# Changing an antibody Fv against a PadR regulator

The target is the transcription regulator PadR N-terminal domain-containing protein from Thermoplasmatales.

Target sequence (residues cited without a prefix): MRNELILKGTINLLILTQISKKPMYGYAIEKEINSMINTPLPTGTIYTLLHNLENRNFIKFTVKKNNNGRISKIYEITPDGKKFLKFHLEPLNTVSMIIKYLISEIPKIT

Starting Fv (heavy chain H: and light chain L:, each numbered sequentially): VH: QVQLQQPGAELVKPGASVKMSCKASGYTFTGSGMTWVKQRPGQGLEWIGDIYPGDGDTNYNEKFKSKATLTVDTSSSTAYMQLRSLTSEDSAVYYCAREYFLFFDLDPLMDYWGQGTSVTVSS VL: DIVLTQSPVSLAVSLGQRATISCRASESKSESKGYQHYWYQQKPGQAPKLLIYRDKPFESGIPARFSGSGSRTDFTLTIHPVEADDVATYYCQQHRFTRSTFGGGTKLEIK

Structure prediction before any mutation:
Amino acid sequence: MRNELILKGTINLLILTQISKKPMYGYAIEKEINSMINTPLPTGTIYTLLHNLENRNFIKFTVKKNNNGRISKIYEITPDGKKFLKFHLEPLNTVSMIIKYLISEIPKIT
Amino acid sequence: QVQLQQPGAELVKPGASVKMSCKASGYTFTGSGMTWVKQRPGQGLEWIGDIYPGDGDTNYNEKFKSKATLTVDTSSSTAYMQLRSLTSEDSAVYYCAREYFLFFDLDPLMDYWGQGTSVTVSS
Amino acid sequence: DIVLTQSPVSLAVSLGQRATISCRASESKSESKGYQHYWYQQKPGQAPKLLIYRDKPFESGIPARFSGSGSRTDFTLTIHPVEADDVATYYCQQHRFTRSTFGGGTKLEIK
């Protein structure tokens, strides 16, 4: 439960970072995120996060017909989403330094 | 211990410009946003716009796009607002406020405010 | 543009009683996407202070007698019980990273 909450926060940032590079289909986002982490996310987790990010106006989507006539959502980042990403740089630097310290110190305890 | 320090008063002539400061301390200046708010005597609050000190990106209320210019000096941790073509309607208190979020939260906050700069435009 | 209509404009309440302040947005829910609602307290001669975030006191230094409720487009501040220190003007806000709007304010006085 607690580890899942931390992971969801970082997955939100990963999603926004990937989409900021180019607009992406939901399935492409899910594939990229799953390839970036060690453990597969529960089914539907990425789509739940996309829904939440869209409700906050961090992302938006357009509907597009594929060559075979299927309907797909293409997601792109909004100005609100970019600003939200920018605000994370400083906290992430702090957490990164703390994590590096912990990784170096924990082996010394045992 | 976050502090936003603003000069207390500015007296200016109609038609002139004024540039006021907001000096930040107690946090990483480039890691948060800075918002500006107008309050005329005995009246409510009006959002002017914001700036992200990390890259200088700005957002303006359309009403103020031709009136206000927001800038930052990251070396001094200071945000600036310049008001131009001053009229009596620009006489107000102007606040700066920090914009940030609680980590892993999705909603922005404006929690620390300067004490305000009182601008008086007198003929 | 979103207009926030705050009511009442002024309010006089006896000590120990309930004060209720409402705020209503002029725009549809689609135009309020991404916005969240907030409440601020401003005492005479002071800057505004963030009071309510997610319908609850923003921080532990703010008394639990302050609470929020409602939706992003129609929301309420409740003060119960009202104390002398609560004499102030209260502002509602809709805010997102790139845009913000305040209500006109409600002045609270003690009867």
């Amino acid at each position: 439960m607690r580890n899942e909450l931390i992971l969801k926060g970082t997955i939100n940032l990963l999603i926004l970072t990937q989409i900021s590079k180019k607009p992406m289909y939901g399935y492409a986002i899910e594939k990229e995120i799953n390839s970036m982490i060690n453990t597969p996310l529960p089914t539907g987790t990425i789509y739940t996060l996309l829904h939440n990010l869209e409700n906050r106006n961090f992302i938006k989507f357009t509907v597009k017909k594929n060559n075979n006539g299927r309907i797909s959502k293409i997601y792109e980042i909004t100005p609100d989403g970019k600003k939200f990403l920018k605000f994370h740089l400083e906290p992430l630097n702090t957490v990164s330094m703390i994590i590096k310290y912990l990784i170096s110190e924990i082996p010394k305890i045992t | 211990q976050v502090q936003l320090q603003q000069p207390g008063a500015e007296l200016v002539k109609p038609g002139a410009s004024v540039k006021m400061s907001c000096k930040a301390s107690g946090y990483t200046f480039t890691g948060s946003g800075m918002t500006w708010v107008k309050q005329r005597p005995g009246q409510g609050l009006e959002w002017i716009g914001d700036i992200y000190p990390g890259d200088g990106d700005t957002n303006y209320n359309e009403k103020f796009k031709s009136k206000a210019t927001l800038t930052v000096d990251t070396s001094s941790s200071t945000a600036y607002m310049q008001l131009r073509s001053l009229t009596s309607e620009d006489s107000a208190v102007y606040y700066c406020a920090r914009e940030y979020f609680l980590f892993f939260d999705l909603d922005p906050l404006m929690d620390y405010w300067g004490q305000g700069t009182s601008v008086t435009v007198s003929s | 543009d979103i207009v926030l209509t705050q009511s009442p404009v002024s309010l006089a309440v006896s000590l120990g009683q309930r004060a209720t302040i409402s705020c209503r947005a002029s725009e549809s829910k689609s135009e309020s996407k991404g916005y969240q609602h907030y409440w601020y307290q401003q005492k005479p001669g002071q800057a505004p202070k963030l009071l309510i975030y997610r319908d609850k006191p923003f921080e532990s230094g703010i008394p639990a007698r302050f609470s929020g409720s409602g939706s992003r487009t129609d929301f309420t501040l409740t003060i119960h019980p009202v104390e002398a220190d609560d004499v102030a003007t209260y502002y509602c806000q809709q805010h997102r990273f790139t845009r913000s709007t305040f209500g006109g304010g409600t002045k609270l006085e003690i009867k």

All structures and effects described here come from computation, not from experiment.

## 1. Position H:52

What happens with Y to H at position H:52? This CDR-H2 tyrosine rests against K86 and F87 and hydrogen-bonds to the K86 backbone.

Prediction: The change is predicted to be advantageous, and this design becomes the incumbent. Histidine keeps only the F87 contact, while H:L106 gains N12 and H:T28 loses its hydrogen bond to E90. These contacts do not readily explain the gain.

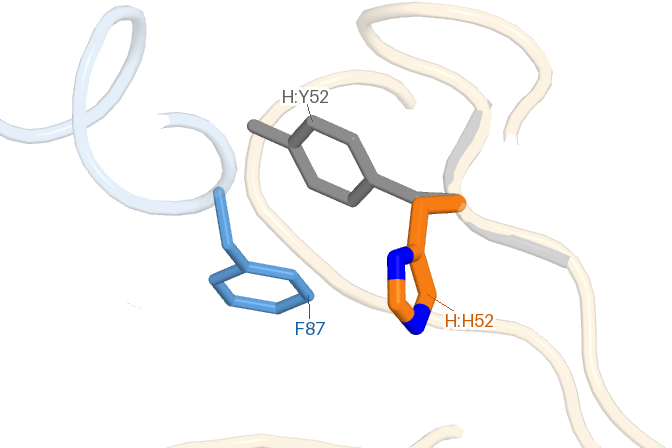
Y to H at H:52 beside F87, with the old side chain gray, the new one orange and target residues blue. Only one of the repeated predictions is pictured each time, with dashes for its possible hydrogen bonds; the text follows the consensus of the predictions, so the two can differ.

## 2. Position H:33

What does G to A at position H:33 do, where CDR-H1 just grazes F87?

Prediction: It is predicted to be severely damaging. No reliable binding pose emerges, perhaps because the loop depends on glycine's backbone freedom.

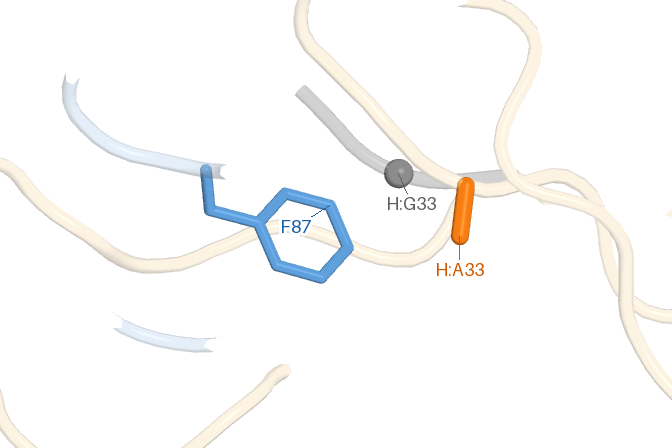
G to A at H:33, near F87.

## 3. Positions H:33 and H:104

How does G to L at position H:33 fare with F to R at position H:104? The glycine grazes F87, and the CDR-H3 phenylalanine lies against G9, T10, L13, H88, P91, L92 and V95.

Prediction: Predicted binding is reduced. Leucine settles against F87, but arginine only brushes L5 and G9. A charge probably suits this largely nonpolar patch poorly, though the two changes cannot be separated.

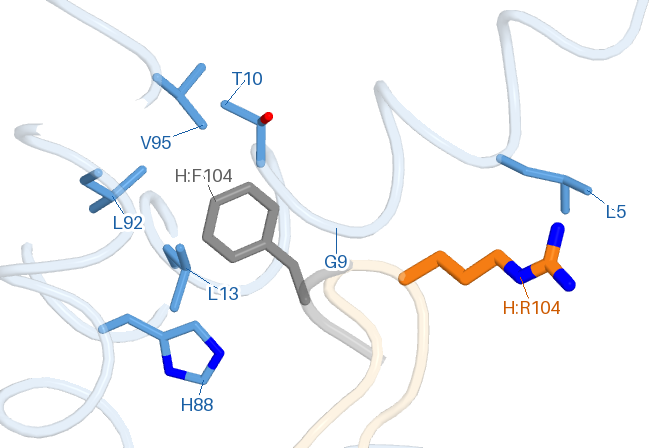
F to R at H:104, with L5, G9, T10, L13, H88, L92 and V95.

## 4. Position H:52

What follows from H to F at position H:52, where histidine contacts F87?

Prediction: The change is predicted to diminish binding. Phenylalanine reaches both K86 and F87, and salt bridges form from H:D50 to K83 and from H:D55 to K86. However, H:D57 and H:N59 let go of K83, which may offset those gains in this setting.

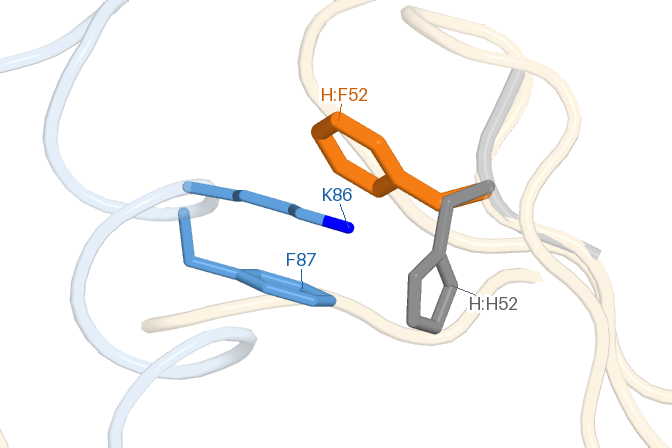
H to F at H:52, beside K86 and F87.

## 5. Position H:32

What about S to N at position H:32, a CDR-H1 residue in faint contact with F87?

Prediction: It is predicted to be harmful. Asparagine touches F87 just as faintly. K83 trades H:D57 and H:N59 for H:D50, while H:D55 and H:D57 pair with K86. This reshuffling offers no clear cause for the loss.

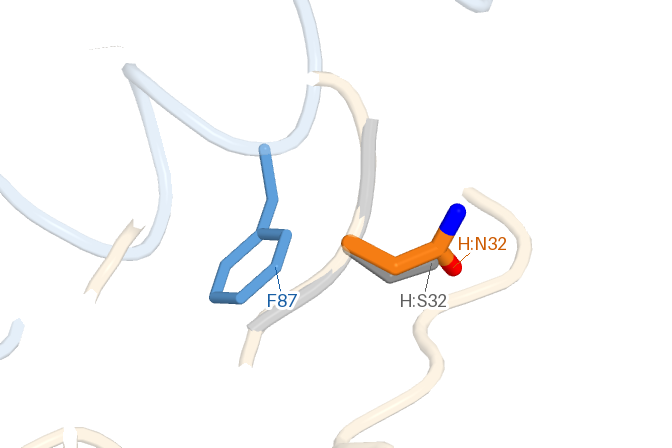
S to N at H:32, near F87.

## 6. Position L:97

What is the effect of F to L at position L:97? This CDR-L3 ring nestles against F58, K83, F84 and F87.

Prediction: Predicted binding is reduced. Leucine loses F58 while keeping the others, and several polar contacts shift elsewhere. Phenylalanine's shape probably fits this aromatic cluster better.

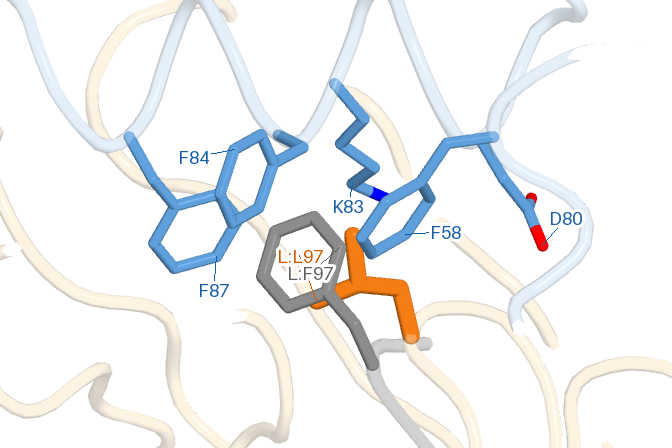
F to L at L:97, among F58, D80, K83, F84 and F87.

## 7. Position L:99

What comes of R to S at position L:99, a CDR-L3 residue with no lasting target contact?

Prediction: The change is predicted to diminish binding sharply, leaving no dependable pose. Target contacts cannot explain this; the arginine may support the Fv's own loops.

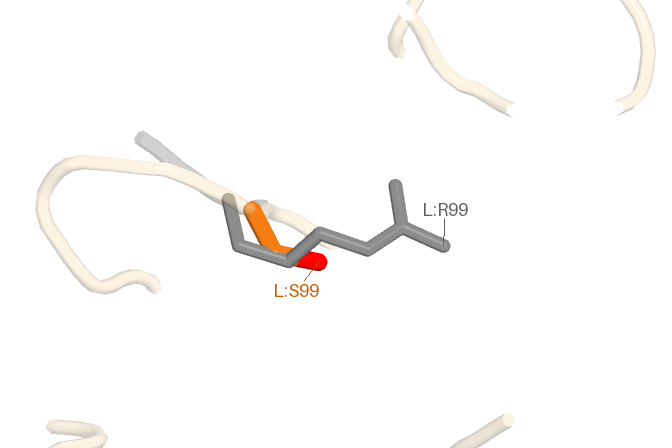
R to S at L:99, overlaid on the incumbent's pose, with no target residue close enough to show.

## 8. Positions H:103, H:104 and H:106

What if CDR-H3 takes F to L at position H:103, F to E at position H:104 and L to Y at position H:106? H:F103 skims V95, H:F104 covers the patch around L13 and L92, and H:L106 contacts N12, N52, L53, R56, F58 and F84.

Prediction: The combination is predicted to be very harmful, and the Fv cannot be placed with confidence. Glutamate facing a nonpolar patch is a plausible cause, but this design does not isolate it.

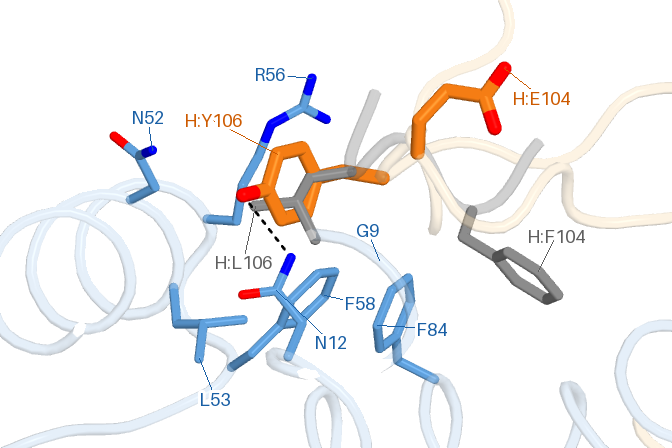
L to Y at H:106 and F to E at H:104, with G9, N12, N52, L53, R56, F58 and F84.

## 9. Positions H:55 and L:97

How do D to H at position H:55 and F to W at position L:97 act together? The CDR-H2 aspartate brushes K86, and the phenylalanine meets F58, K83, F84 and F87.

Prediction: The pair is predicted to be damaging. Histidine leans on K86 and hydrogen-bonds to its backbone, but tryptophan keeps only K83 and F87. H:H52 also loses F87, and H:D57 loses K83. The larger ring may fit poorly, although either change could be responsible.

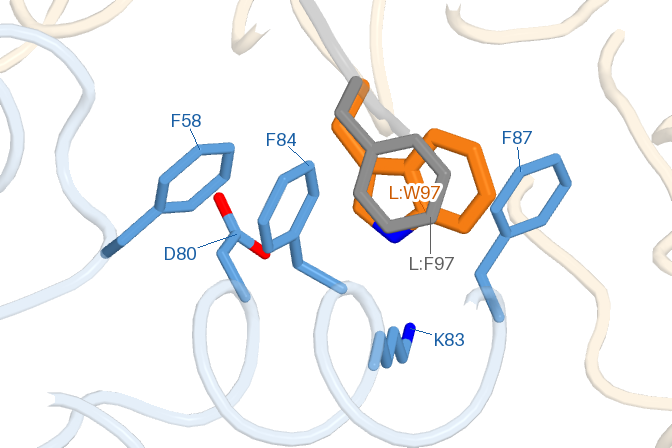
F to W at L:97, among F58, D80, K83, F84 and F87.

## 10. Positions H:52, H:101 and L:96

What results from H to F at position H:52, F to L at position H:101 and R to S at position L:96? H:H52 touches F87, H:F101 in CDR-H3 meets F84, F87 and H88, and L:R96 in CDR-L3 forms a salt bridge with D80.

Prediction: Predicted binding is improved, and all three changes pass into the new incumbent. H:F52 contacts K86 and F87, H:L101 keeps F84 and F87, and L:S96 hardly reaches D80. The target's lysines switch partners as in design 4. Since H:F52 alone is unfavorable, the benefit presumably needs one or both of its companions.

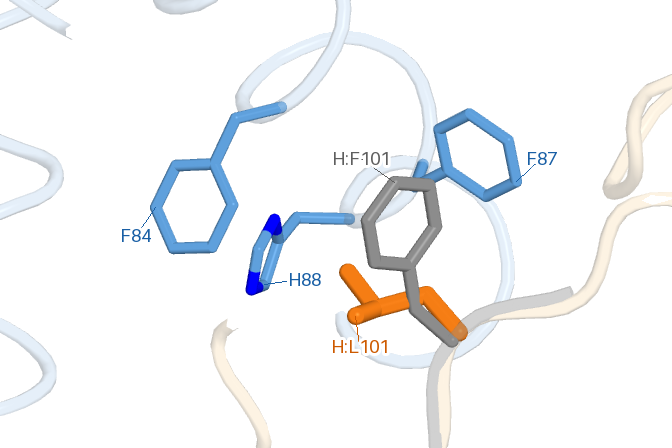
F to L at H:101, beside F84, F87 and H88.

## 11. Position H:99

What does E to T at position H:99 do? This CDR-H3 glutamate forms a salt bridge with K83 and lies against F87.

Prediction: It is predicted to be harmful. Threonine retains F87 but loses the salt bridge, suggesting that a negative charge reaching K83 matters.

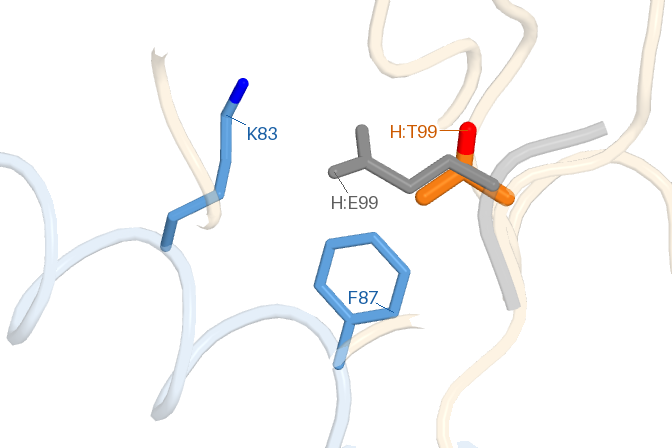
E to T at H:99, with K83 and F87.

## 12. Position H:57

How does D to E at position H:57 fare, where CDR-H2 forms a salt bridge with K86?

Prediction: Predicted binding is essentially unchanged, so the incumbent keeps aspartate. Glutamate makes the same bridge, so the site seems to accept either length of acid.

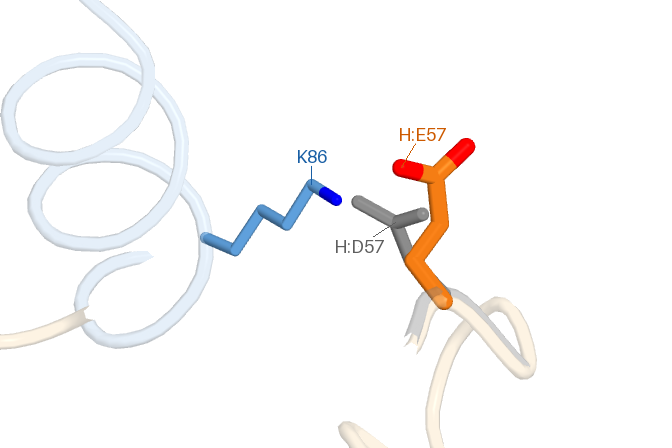
D to E at H:57, beside K86.

## 13. Positions H:100, H:105 and L:98

What happens with Y to F at position H:100, D to L at position H:105 and T to D at position L:98? The two CDR-H3 residues graze F87 and F84, respectively. L:T98 in CDR-L3 sits against P79 and D80, hydrogen-bonding to D80 through backbone and side chain.

Prediction: Predicted binding is greatly reduced, with no trustworthy pose. The new aspartate may repel D80, though the heavy-chain changes could also disturb their loop.

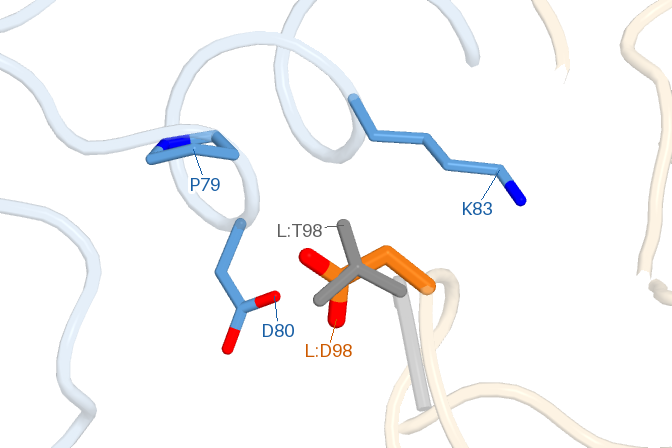
T to D at L:98, overlaid on the incumbent's pose near P79, D80 and K83.

## 14. Positions H:32 and H:108

What about S to N at position H:32 with P to L at position H:108? The serine skims F87, and the CDR-H3 proline has no consistent target contact.

Prediction: The pair is predicted to boost binding, and both changes join the incumbent. H:N32 still only skims F87, whereas H:L108 presses against it. H:F103 shifts from V95 to F87, H:E99 leaves F87, and H:L106 loses its packing against R56. Leucine is the likelier contributor given design 5, although that design has a different background.

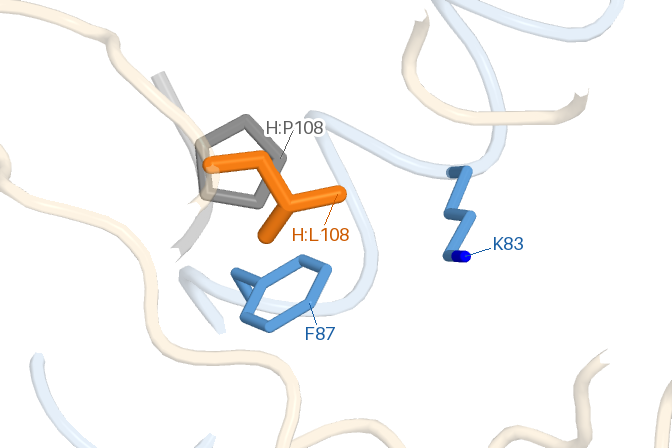
P to L at H:108, with K83 and F87.

## 15. Position H:106

What does L to Y at position H:106 do alone? The leucine now contacts F84 and makes a backbone hydrogen bond to R56.

Prediction: It is predicted to be tolerated, with no clear gain, so leucine stays. Tyrosine preserves both interactions, reaches F58 and hydrogen-bonds to N12. The site apparently has room for a ring, which points tentatively to the other changes as the problem in design 8.

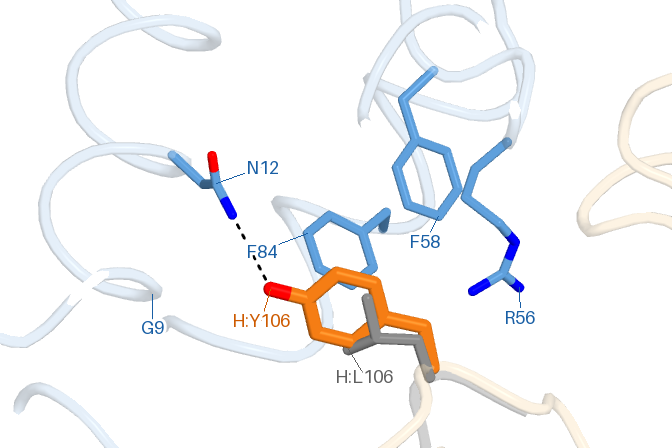
L to Y at H:106, with G9, N12, R56, F58 and F84.

## What does this target want from a binder?

Design 14 is the best overall. Its predicted binding is greatly improved over the start, and its interface is modelled with moderate confidence. It carries H:N32, H:F52, H:L101, H:L108 and L:S96.

Final sequence: VH: QVQLQQPGAELVKPGASVKMSCKASGYTFTGNGMTWVKQRPGQGLEWIGDIFPGDGDTNYNEKFKSKATLTVDTSSSTAYMQLRSLTSEDSAVYYCAREYLLFFDLDLLMDYWGQGTSVTVSS VL: DIVLTQSPVSLAVSLGQRATISCRASESKSESKGYQHYWYQQKPGQAPKLLIYRDKPFESGIPARFSGSGSRTDFTLTIHPVEADDVATYYCQQHSFTRSTFGGGTKLEIK

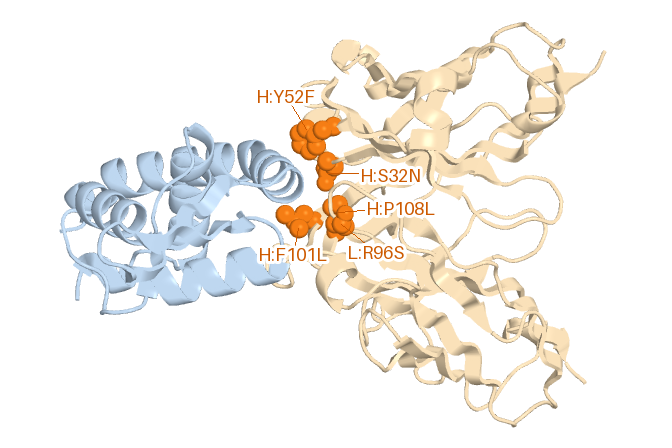
The final complex, with the target pale blue, the binder pale orange and side chains that differ from the start as orange spheres.

The predictions favor nonpolar side chains around the target's F84 and F87, supplied by H:F52, H:L101, H:F103, H:L106, H:L108 and L:F97. Of the residues tried at L:97, phenylalanine is preferred and is the only one to reach F58. H:106 accepts leucine or tyrosine.

Around this core, they favor acids facing the target's lysines: H:D50 and H:E99 for K83, and H:D55 and either acid at H:57 for K86. L:T98 supplies hydrogen bonds to D80, and L:K33 pairs with E54.

They argue against replacing H:G33 or L:R99, despite their scant target contact, and against removing the charge at H:99. Less certainly, since the evidence comes from combined changes, they disfavor a charge at H:104 or an acid at L:98. Context also counts: H:F52 and H:N32 are each predicted to be harmful alone, yet both belong to favored combinations.